A nanobody against a predicted pyrophosphatase from Zymobacter

The surface that this nanobody covers on its target, a predicted pyrophosphatase from Zymobacter, is made of short strands and neighbouring loops. It offers hydrophobic side chains, exposed backbone groups, several acidic residues and a lysine.

The target sequence is: MGHTMKTNALCKGLALTALLSMAPLAQAAENWFLPQGSLACLTPESFEVQRKLVTQNKHEIAEDCGTTKERFIVNILQYSFFSGSHVKVLENGVELWVFSSTLDK

The starting nanobody is: QVQLVESVGGLVQPGDSLRLSCAASGPTRRPLFMAWFRQVPGKEREFVSHIDVTGTTNYADSVEGRFTISRDSAKRTVYLQMNTLAPEDTAAYYCAAATTISSPPNLLKYVDSWGQGTLVTVSS

In silico complex, binder last:
């Protein structure tokens, strides 16, 4: 009495391998918003000058700082709760230093 | 508002080079962006090139590889080196400055100051 062919088990021996695979932990970039009219600086040095002016209750805009003319979608490159954030504008790749309180989620 | 003063243009032959300069003066902060535009009579003013305080540059497709924008260390003077000039480059060239942040496609909209323009003629 012959039995059935034994060909149906060939591809099932890799379940343990799938459980042991190490996928890299991917971290999705969060989209934040920089409103129109936000104060932004083009360098970290200019932002520090601007931060000191604001701390002194002065309204001047420092060298290499300006206001945004449109709302931007940004990625945060470096966040600081109490000071400035380093962000990158998605549309044009421009990097800005802004007061962290200016950013919207 | 800054005053922008362009160098004298010129009449040149095809294949020649020219260098334009533009100096920003006045009591205000230096511009965040300086740019060159050009205009042929009867047409809209078109973007040529810009540079910002960080040294980031951008060029129109029609001039990329032939024209080079640069600036001095004080970031108040911008230069346009124009190589391999052709009759199609004949135009009035305008220096422009902006003190606000916008995307590059919209830069014309946010220019704060314009120079008087300088004529570059490439003979045909």
């Amino acid at each position: 009495m012959g039995h059935t062919m034994k060909t149906n088990a060939l591809c099932k021996g890799l379940a343990l391998t799938a459980l042991l695979s190490m996928a890299p932990l991917a971290q999705a970039a969060e989209n934040w918003f920089l409103p129109q009219g936000s104060l932004a600086c083009l360098t970290p040095e200019s932002f520090e000058v601007q931060r000191k002016l604001v701390t002194q209750n002065k309204h001047e805009i420092a060298e290499d700082c300006g206001t945004t003319k449109e709302r931007f979608i940004v990625n945060i490159l470096q966040y600081s709760f109490f000071s400035g954030s380093h962000v990158k504008v998605l549309e044009n790749g421009v990097e800005l230093w802004v007061f962290s309180s200016t950013l919207d989620k | 508002q800054v005053q922008l003063v362009e160098s004298v243009g010129g009449l040149v032959q095809p294949g020649d080079s020219l260098r334009l300069s533009c100096a920003a003066s006045g009591p205000t902060r230096r511009p965040l962006f300086m740019a060159w535009f050009r205009q042929v009579p009867g047409k809209e003013r078109e973007f040529v090139s810009h540079i910002d305080v960080t040294g980031t540059t951008n060029y129109a497709d029609s001039v990329e590889g032939r024209f080079t924008i640069s600036r001095d260390s004080a970031k108040r003077t911008v230069y346009l080196q124009m190589n391999t000039l052709a009759p199609e480059d004949t135009a009035a060239y305008y220096c422009a400055a902006a003190t606000t942040i916008s995307s590059p496609p919209n830069l014309l909209k946010y220019v704060d100051s314009w120079g008087q323009g300088t004529l570059v003629t490439v003979s045909s």

Residues are numbered sequentially along each chain, without an antibody numbering scheme. All structures and binding outcomes here are computed rather than measured. Each mutant is made from the best design so far, called the parent, and is compared with it.

Status of R29I: predicted affinity falls far below the parent's. In the parent, Arg29 of CDR1 lies against target Ile61 and Glu63 and hydrogen bonds to the backbone of Cys65. The mutant cannot be placed reliably on the target. Isoleucine has neither arginine's reach nor its side-chain donors, and it removes a positive charge beside an acidic loop, any of which could matter.

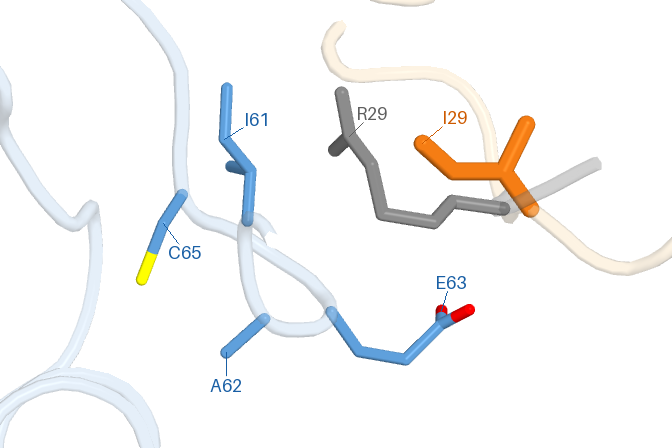
R29I laid onto the parent's pose, with the old side chain gray, the new one orange, and target Ile61, Ala62, Glu63 and Cys65 blue. Dashes in these pictures mark polar contacts in a single prediction; the text counts only contacts that most of the models share.

For the I101V mutant, predicted binding deteriorates sharply. Ile101 of CDR3 nestles among target Ala40, Thr68, Phe72 and Leu96, while its backbone pairs with that of Thr67 and Lys69. Valine is only one carbon smaller, yet no dependable binding mode emerges. This parent appears to have little tolerance for reduced packing here.

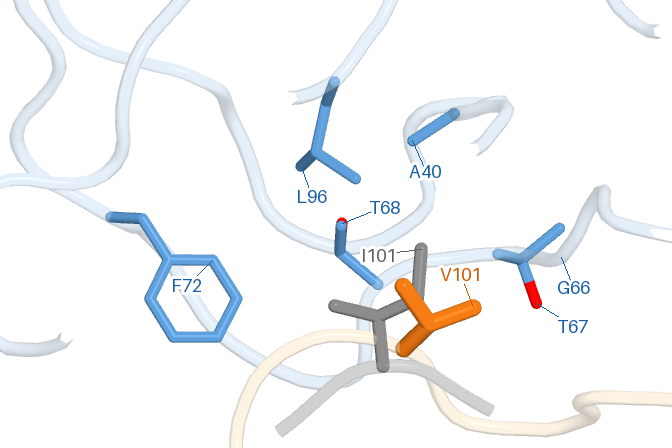
I101V with target Ala40, Thr68, Phe72 and Leu96.

In the L32G mutant, modelled recognition of the target is far poorer than in the parent. Leu32 of CDR1 rests on target Leu42, Asp64 and Cys65, whereas the glycine mutant has no convincing placement. Removing the side chain probably leaves this patch uncovered and may also loosen the loop.

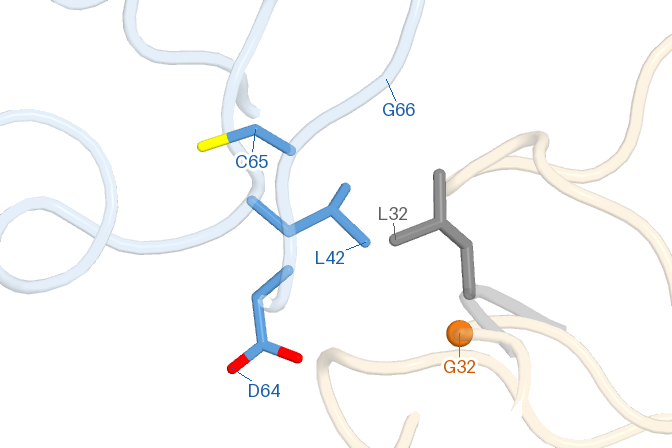
L32G laid onto the parent's pose, beside target Leu42, Asp64 and Cys65.

With A98I in place, the target is predicted to be engaged far better than by the parent. Neither alanine nor isoleucine at this CDR3 position keeps steady contact with the target. Elsewhere, binder Phe33 now meets target Val94, and binder Asn58 hydrogen bonds to the backbone of target Asn92. Binder Arg29 trades its packing against target Ile61 for a bond to the backbone of Ala62. The larger side chain may act indirectly, by supporting the binding loops. This mutant becomes the parent.

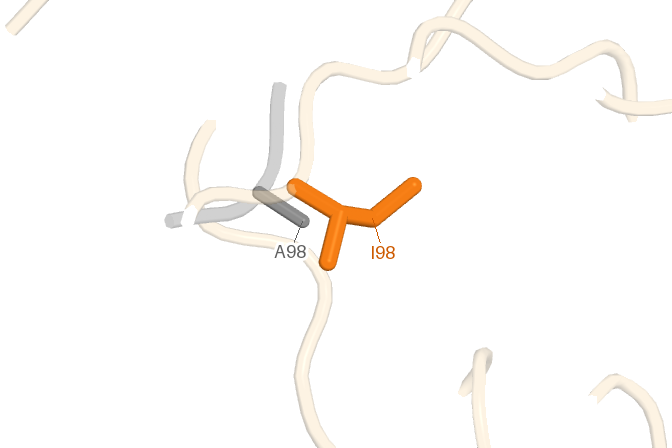
A98I, with no target residue near enough to be drawn.

Status of S102V: computed affinity is lower than the parent's. Ser102 of CDR3 hydrogen bonds to target Glu70, while valine, lacking a hydroxyl, leans on Lys69 instead. Binder Arg30 exchanges a backbone bond to target Glu63 for a salt bridge, and packing around target Leu42 increases, but binder Phe33 and Asn58 lose their packing on target Val94 and Asn92. The gains seem not to cover the losses.

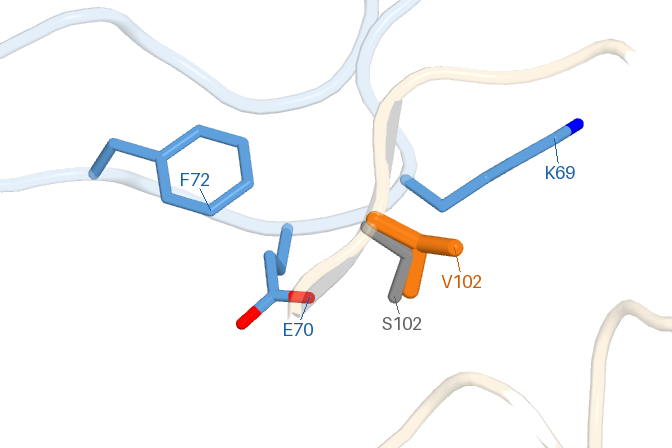
S102V beside target Lys69, Glu70 and Phe72.

For L32I+S102G, binding is expected to deteriorate greatly. The parent uses Leu32 to cover target Leu42, Asp64 and Cys65, and Ser102 to bond to target Glu70, but the mutant yields no trustworthy complex. Isoleucine branches closer to the backbone than leucine, and glycine removes a hydroxyl while adding flexibility. Either mutation, or both, could be responsible.

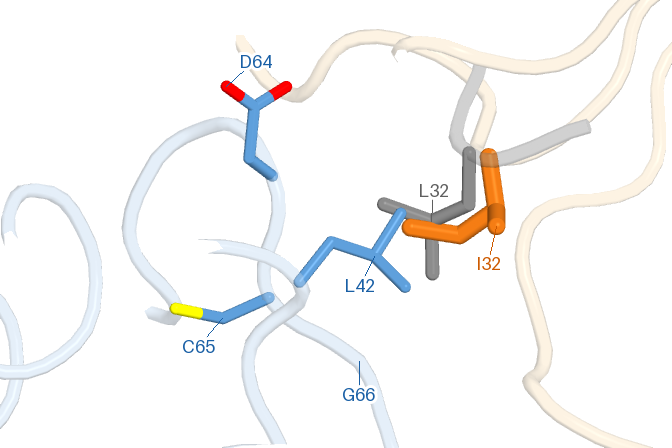
L32I beside target Leu42, Asp64, Cys65 and Gly66.

In the T99N mutant, predicted recognition improves over the parent. Threonine and asparagine at this CDR3 position both merely graze target Gly66. The new contact lies in CDR2, where Thr56 settles against target Val94. The local contacts do not explain the gain, which may come from a small adjustment of the loops. T99N is carried forward alongside A98I.

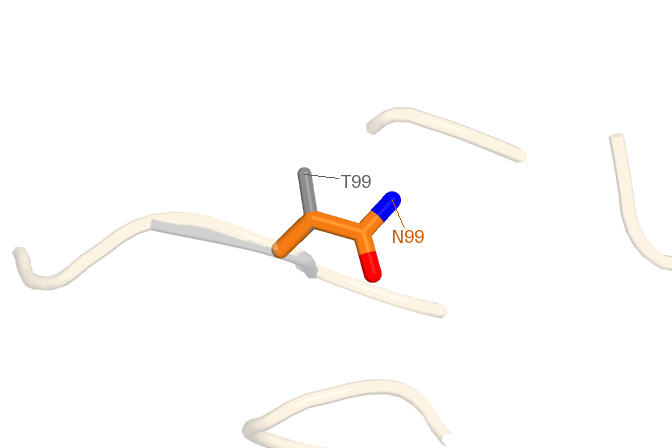
T99N, with no target residue close enough to be shown.

With S102V+N106R in place, modelled engagement is far worse than the parent's. Ser102 and Asn106 of CDR3 both hydrogen bond to target Glu70. In the mutant, Val102 rests on target Lys69 and Arg106 finds no lasting partner, while the contacts of binder Arg29 also shift. Losing the bonds to Glu70 is a plausible cause. Notice that adding an arginine near a glutamate does not guarantee a salt bridge.

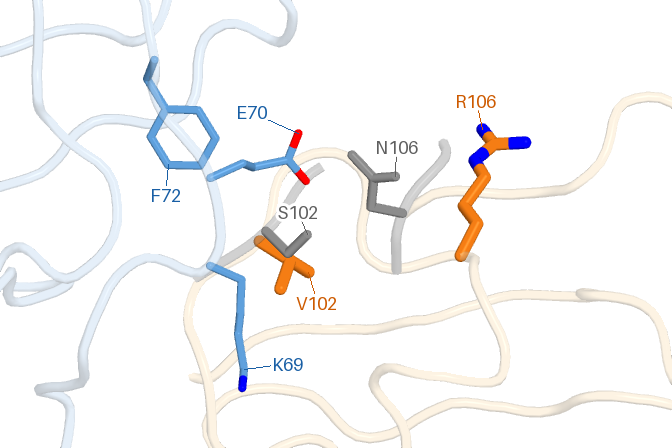
S102V+N106R with target Lys69, Glu70 and Phe72.

Status of N58Y+P105S: predicted affinity improves over the parent. Tyr58 in CDR2 keeps the packing against target Asn92 but gives up asparagine's bond to its backbone. Ser105 in CDR3, like the proline before it, only brushes target Glu91. Binder His50 now packs and hydrogen bonds with target Asn92, and binder Asp52 meets target Leu42, although binder Ser102 and Ser103 lose side-chain bonds to target Glu70. A closer fit of CDR2 may explain the gain, but neither mutation can be credited alone. Both join the parent.

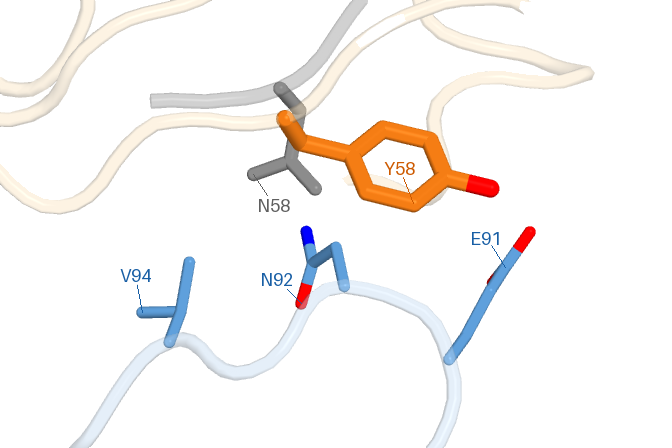
N58Y beside target Glu91, Asn92 and Val94.

For I101V, now made in this parent, predicted binding persists about unchanged. Val101 keeps the backbone pairing with target Thr67 and Lys69 and the packing against Thr68, Phe72 and Leu96, losing only Ala40. The same mutation is very costly in the starting design, so the improved interface presumably absorbs a small packing defect. The parent keeps isoleucine.

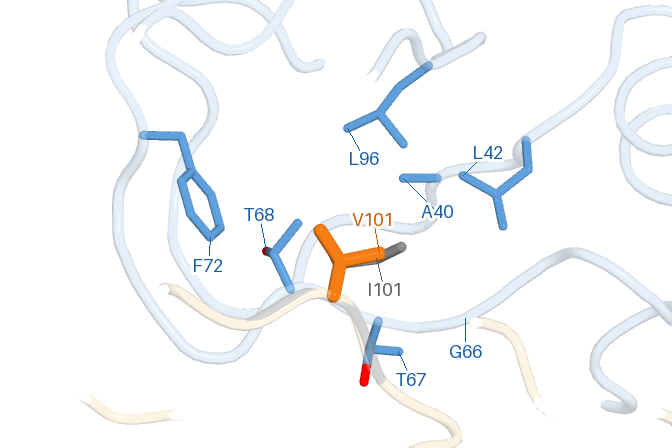
I101V among target Ala40, Leu42, Thr68, Phe72 and Leu96.

In the I101T mutant, computed recognition is far poorer than in the parent. No reliable arrangement replaces the one in which Ile101 sits among target Ala40, Thr68, Phe72 and Leu96. Threonine has nearly the shape of valine, which this parent tolerates, but carries a hydroxyl in place of a methyl group. The comparison suggests that polarity is the problem in this largely hydrophobic site.

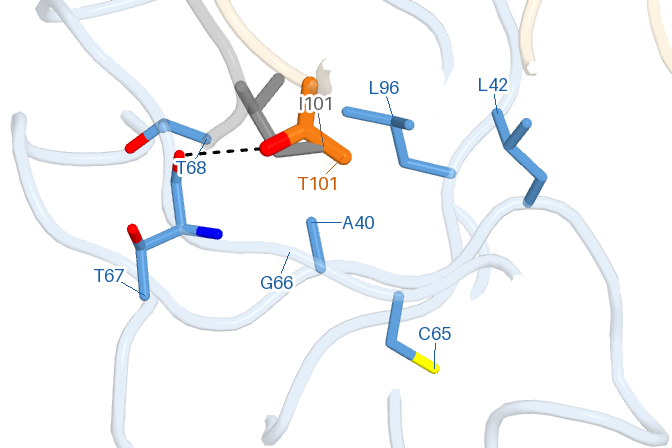
I101T among target Ala40, Leu42, Thr68 and Leu96.

With L32E+S105D in place, the target is expected to be engaged far worse than by the parent. Binder Leu32 lies against target Leu42, Asp64 and Cys65, and binder Ser105 is at the fringe of target Glu91. The mutant has no well-defined position on the target. Each mutation brings a carboxylate near an acidic residue, so repulsion is a reasonable explanation, though their shares cannot be separated.

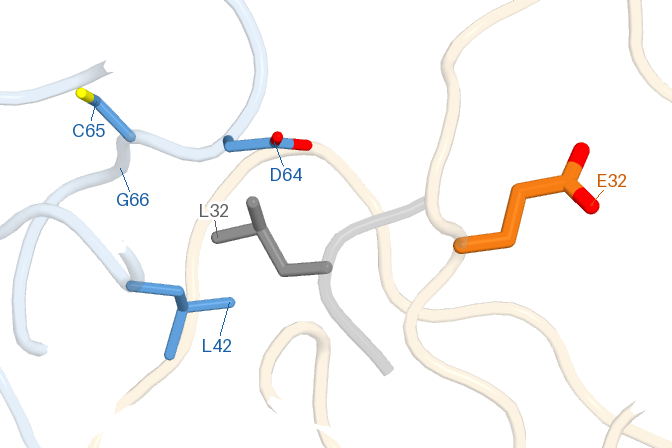
L32E laid onto the parent's pose, beside target Leu42, Asp64 and Cys65.

Status of L32N: modelled affinity is diminished versus the parent. Asparagine still touches target Leu42 and hydrogen bonds to the backbone of Cys65, but loses leucine's packing against Asp64 and Cys65. Binder Arg30 and Ile101 pick up some packing elsewhere. A side chain of roughly leucine's size seems enough to preserve the complex, yet the new hydrogen bond apparently cannot replace the nonpolar fit.

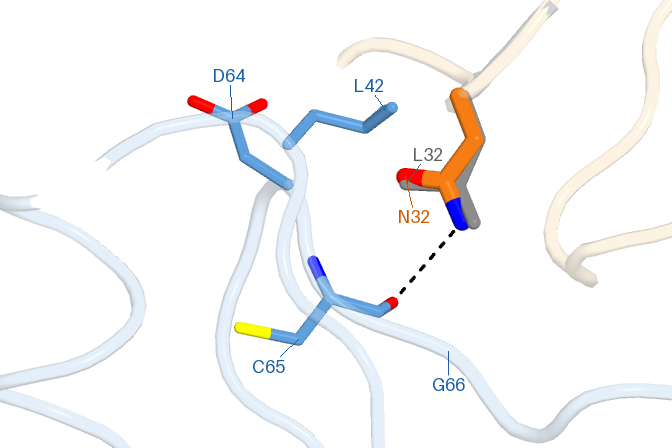
L32N with target Leu42, Asp64, Cys65 and Gly66.

For V53P+S103H, predicted binding deteriorates greatly. In CDR2, Pro53 keeps valine's contact with target Leu42 but not with Asp64. In CDR3, His103 retains serine's bonds to target Glu70 and Glu91, adds one to the backbone of Arg71, and presses against Glu70, Phe72 and Glu91. Binder His50 loses its bond to target Asn92. Proline may distort CDR2, or histidine may crowd its site; either way, added contacts need not mean a better design.

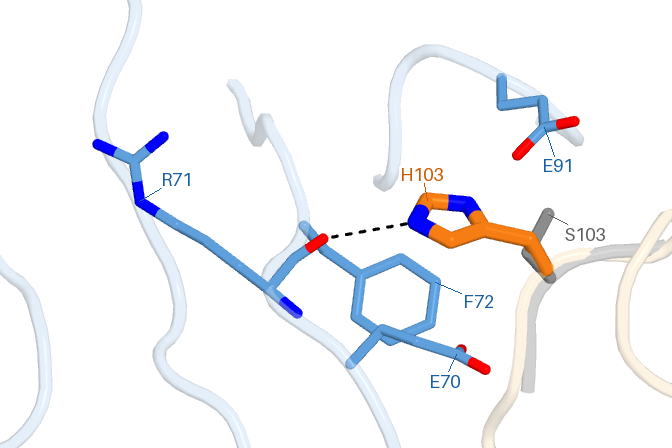
S103H beside target Glu70, Arg71, Phe72 and Glu91.

In the Y58N+T100G mutant, recognition is predicted to be far poorer than in the parent. Binder Tyr58 rests against target Asn92, whereas the restored asparagine makes no stable contact. Thr100 of CDR3 lies along target Lys69, whereas glycine only skims Thr67 and Lys69. Binder Phe33 also leaves target Val94, and binder His50 loses its bond to target Asn92, despite new contacts in CDR1. The pair probably weakens separate parts of the interface at once.

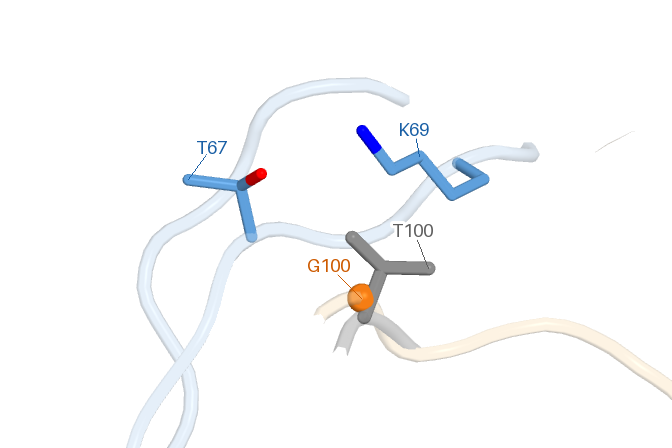
T100G beside target Thr67 and Lys69.

With V53L in place, the target is modelled as engaged about as well as by the parent. Leucine covers target Leu42 and Asp64 just as valine does, and neighbouring binder Thr54 gains contact with Leu42. There seems to be room for a larger aliphatic side chain but little reward for it, and the parent keeps valine.

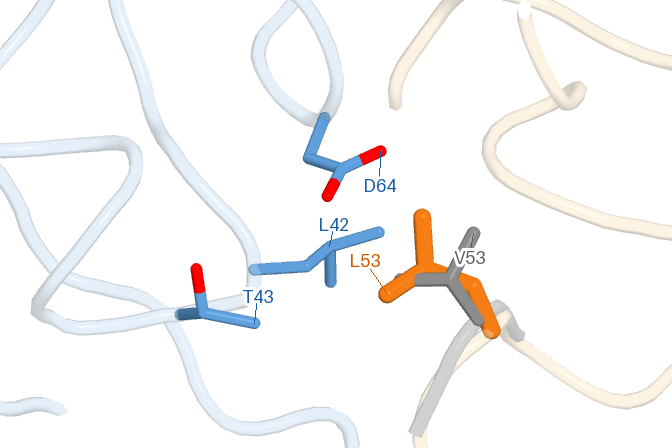
V53L with target Leu42, Thr43 and Asp64.

Status of Y110W: predicted affinity stays about level with the parent's. Either aromatic ring at this CDR3 position lies against target Lys69. Binder Ser102 also gains contact with that lysine and recovers its bond to target Glu70, without evident benefit. Tyrosine probably already supplies enough surface for the lysine's aliphatic chain, and it stays.

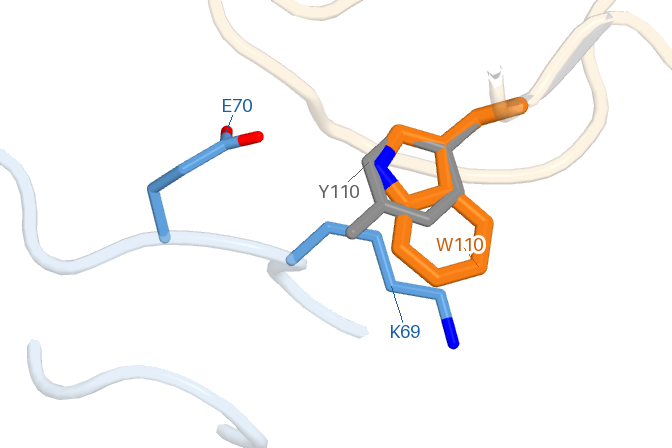
Y110W beside target Lys69 and Glu70.

For the T54Q mutant, computed binding persists about unchanged. Thr54 of CDR2 scarcely reaches target Leu42 and Thr43. The longer glutamine hydrogen bonds to the backbone of Leu42 and rests on Thr43, and binder Phe33 gains contact with Leu42. The cost of ordering and desolvating a flexible polar side chain may cancel these gains. The mutation is not carried forward.

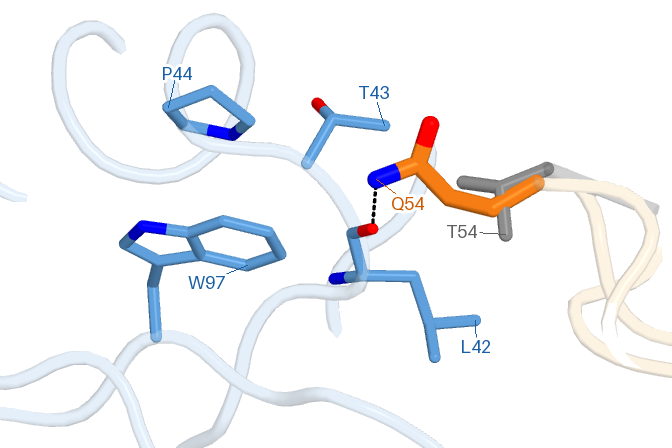
T54Q beside target Leu42, Thr43, Pro44 and Trp97.

The best design overall is N58Y+A98I+T99N+P105S, which is predicted to bind far better than the starting nanobody and has a confidently modelled interface.

Its sequence is: QVQLVESVGGLVQPGDSLRLSCAASGPTRRPLFMAWFRQVPGKEREFVSHIDVTGTTYYADSVEGRFTISRDSAKRTVYLQMNTLAPEDTAAYYCAAINTISSPSNLLKYVDSWGQGTLVTVSS

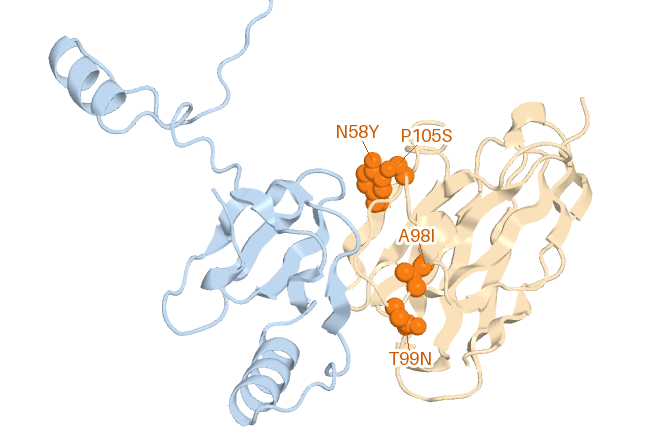
The final complex, with the target pale blue, the binder pale orange, and the side chains that differ from the start as orange spheres.

The predictions favor a binder with nonpolar anchors at positions 101 and 32. Ile101 fills the site formed by target Ala40, Thr68, Phe72 and Leu96 while pairing with the target backbone; valine suffices only in the improved background, and threonine does not suffice even there. Leucine is the best residue tried at position 32, over target Leu42, Asp64 and Cys65. Nearby, binder position 53 accepts valine or leucine, and position 110 accepts tyrosine or tryptophan against target Lys69.

Around these anchors, the predictions favor binder Arg29 along the acidic loop containing target Glu63, and small, neutral polar residues at binder positions 102, 103 and 106 near target Glu70 and Glu91. They also favor binder Ile98 and Asn99, which appear to help indirectly, and the combination of Ser105 with Tyr58, whose ring meets target Asn92. The changes to avoid are polar replacements for the anchors, glycine at position 32, isoleucine at 29 and valine at 102. On the weaker evidence of paired mutations, the predictions also discourage other glycines in the contact loops, proline at 53 together with histidine at 103, and new negative charges facing this acidic surface.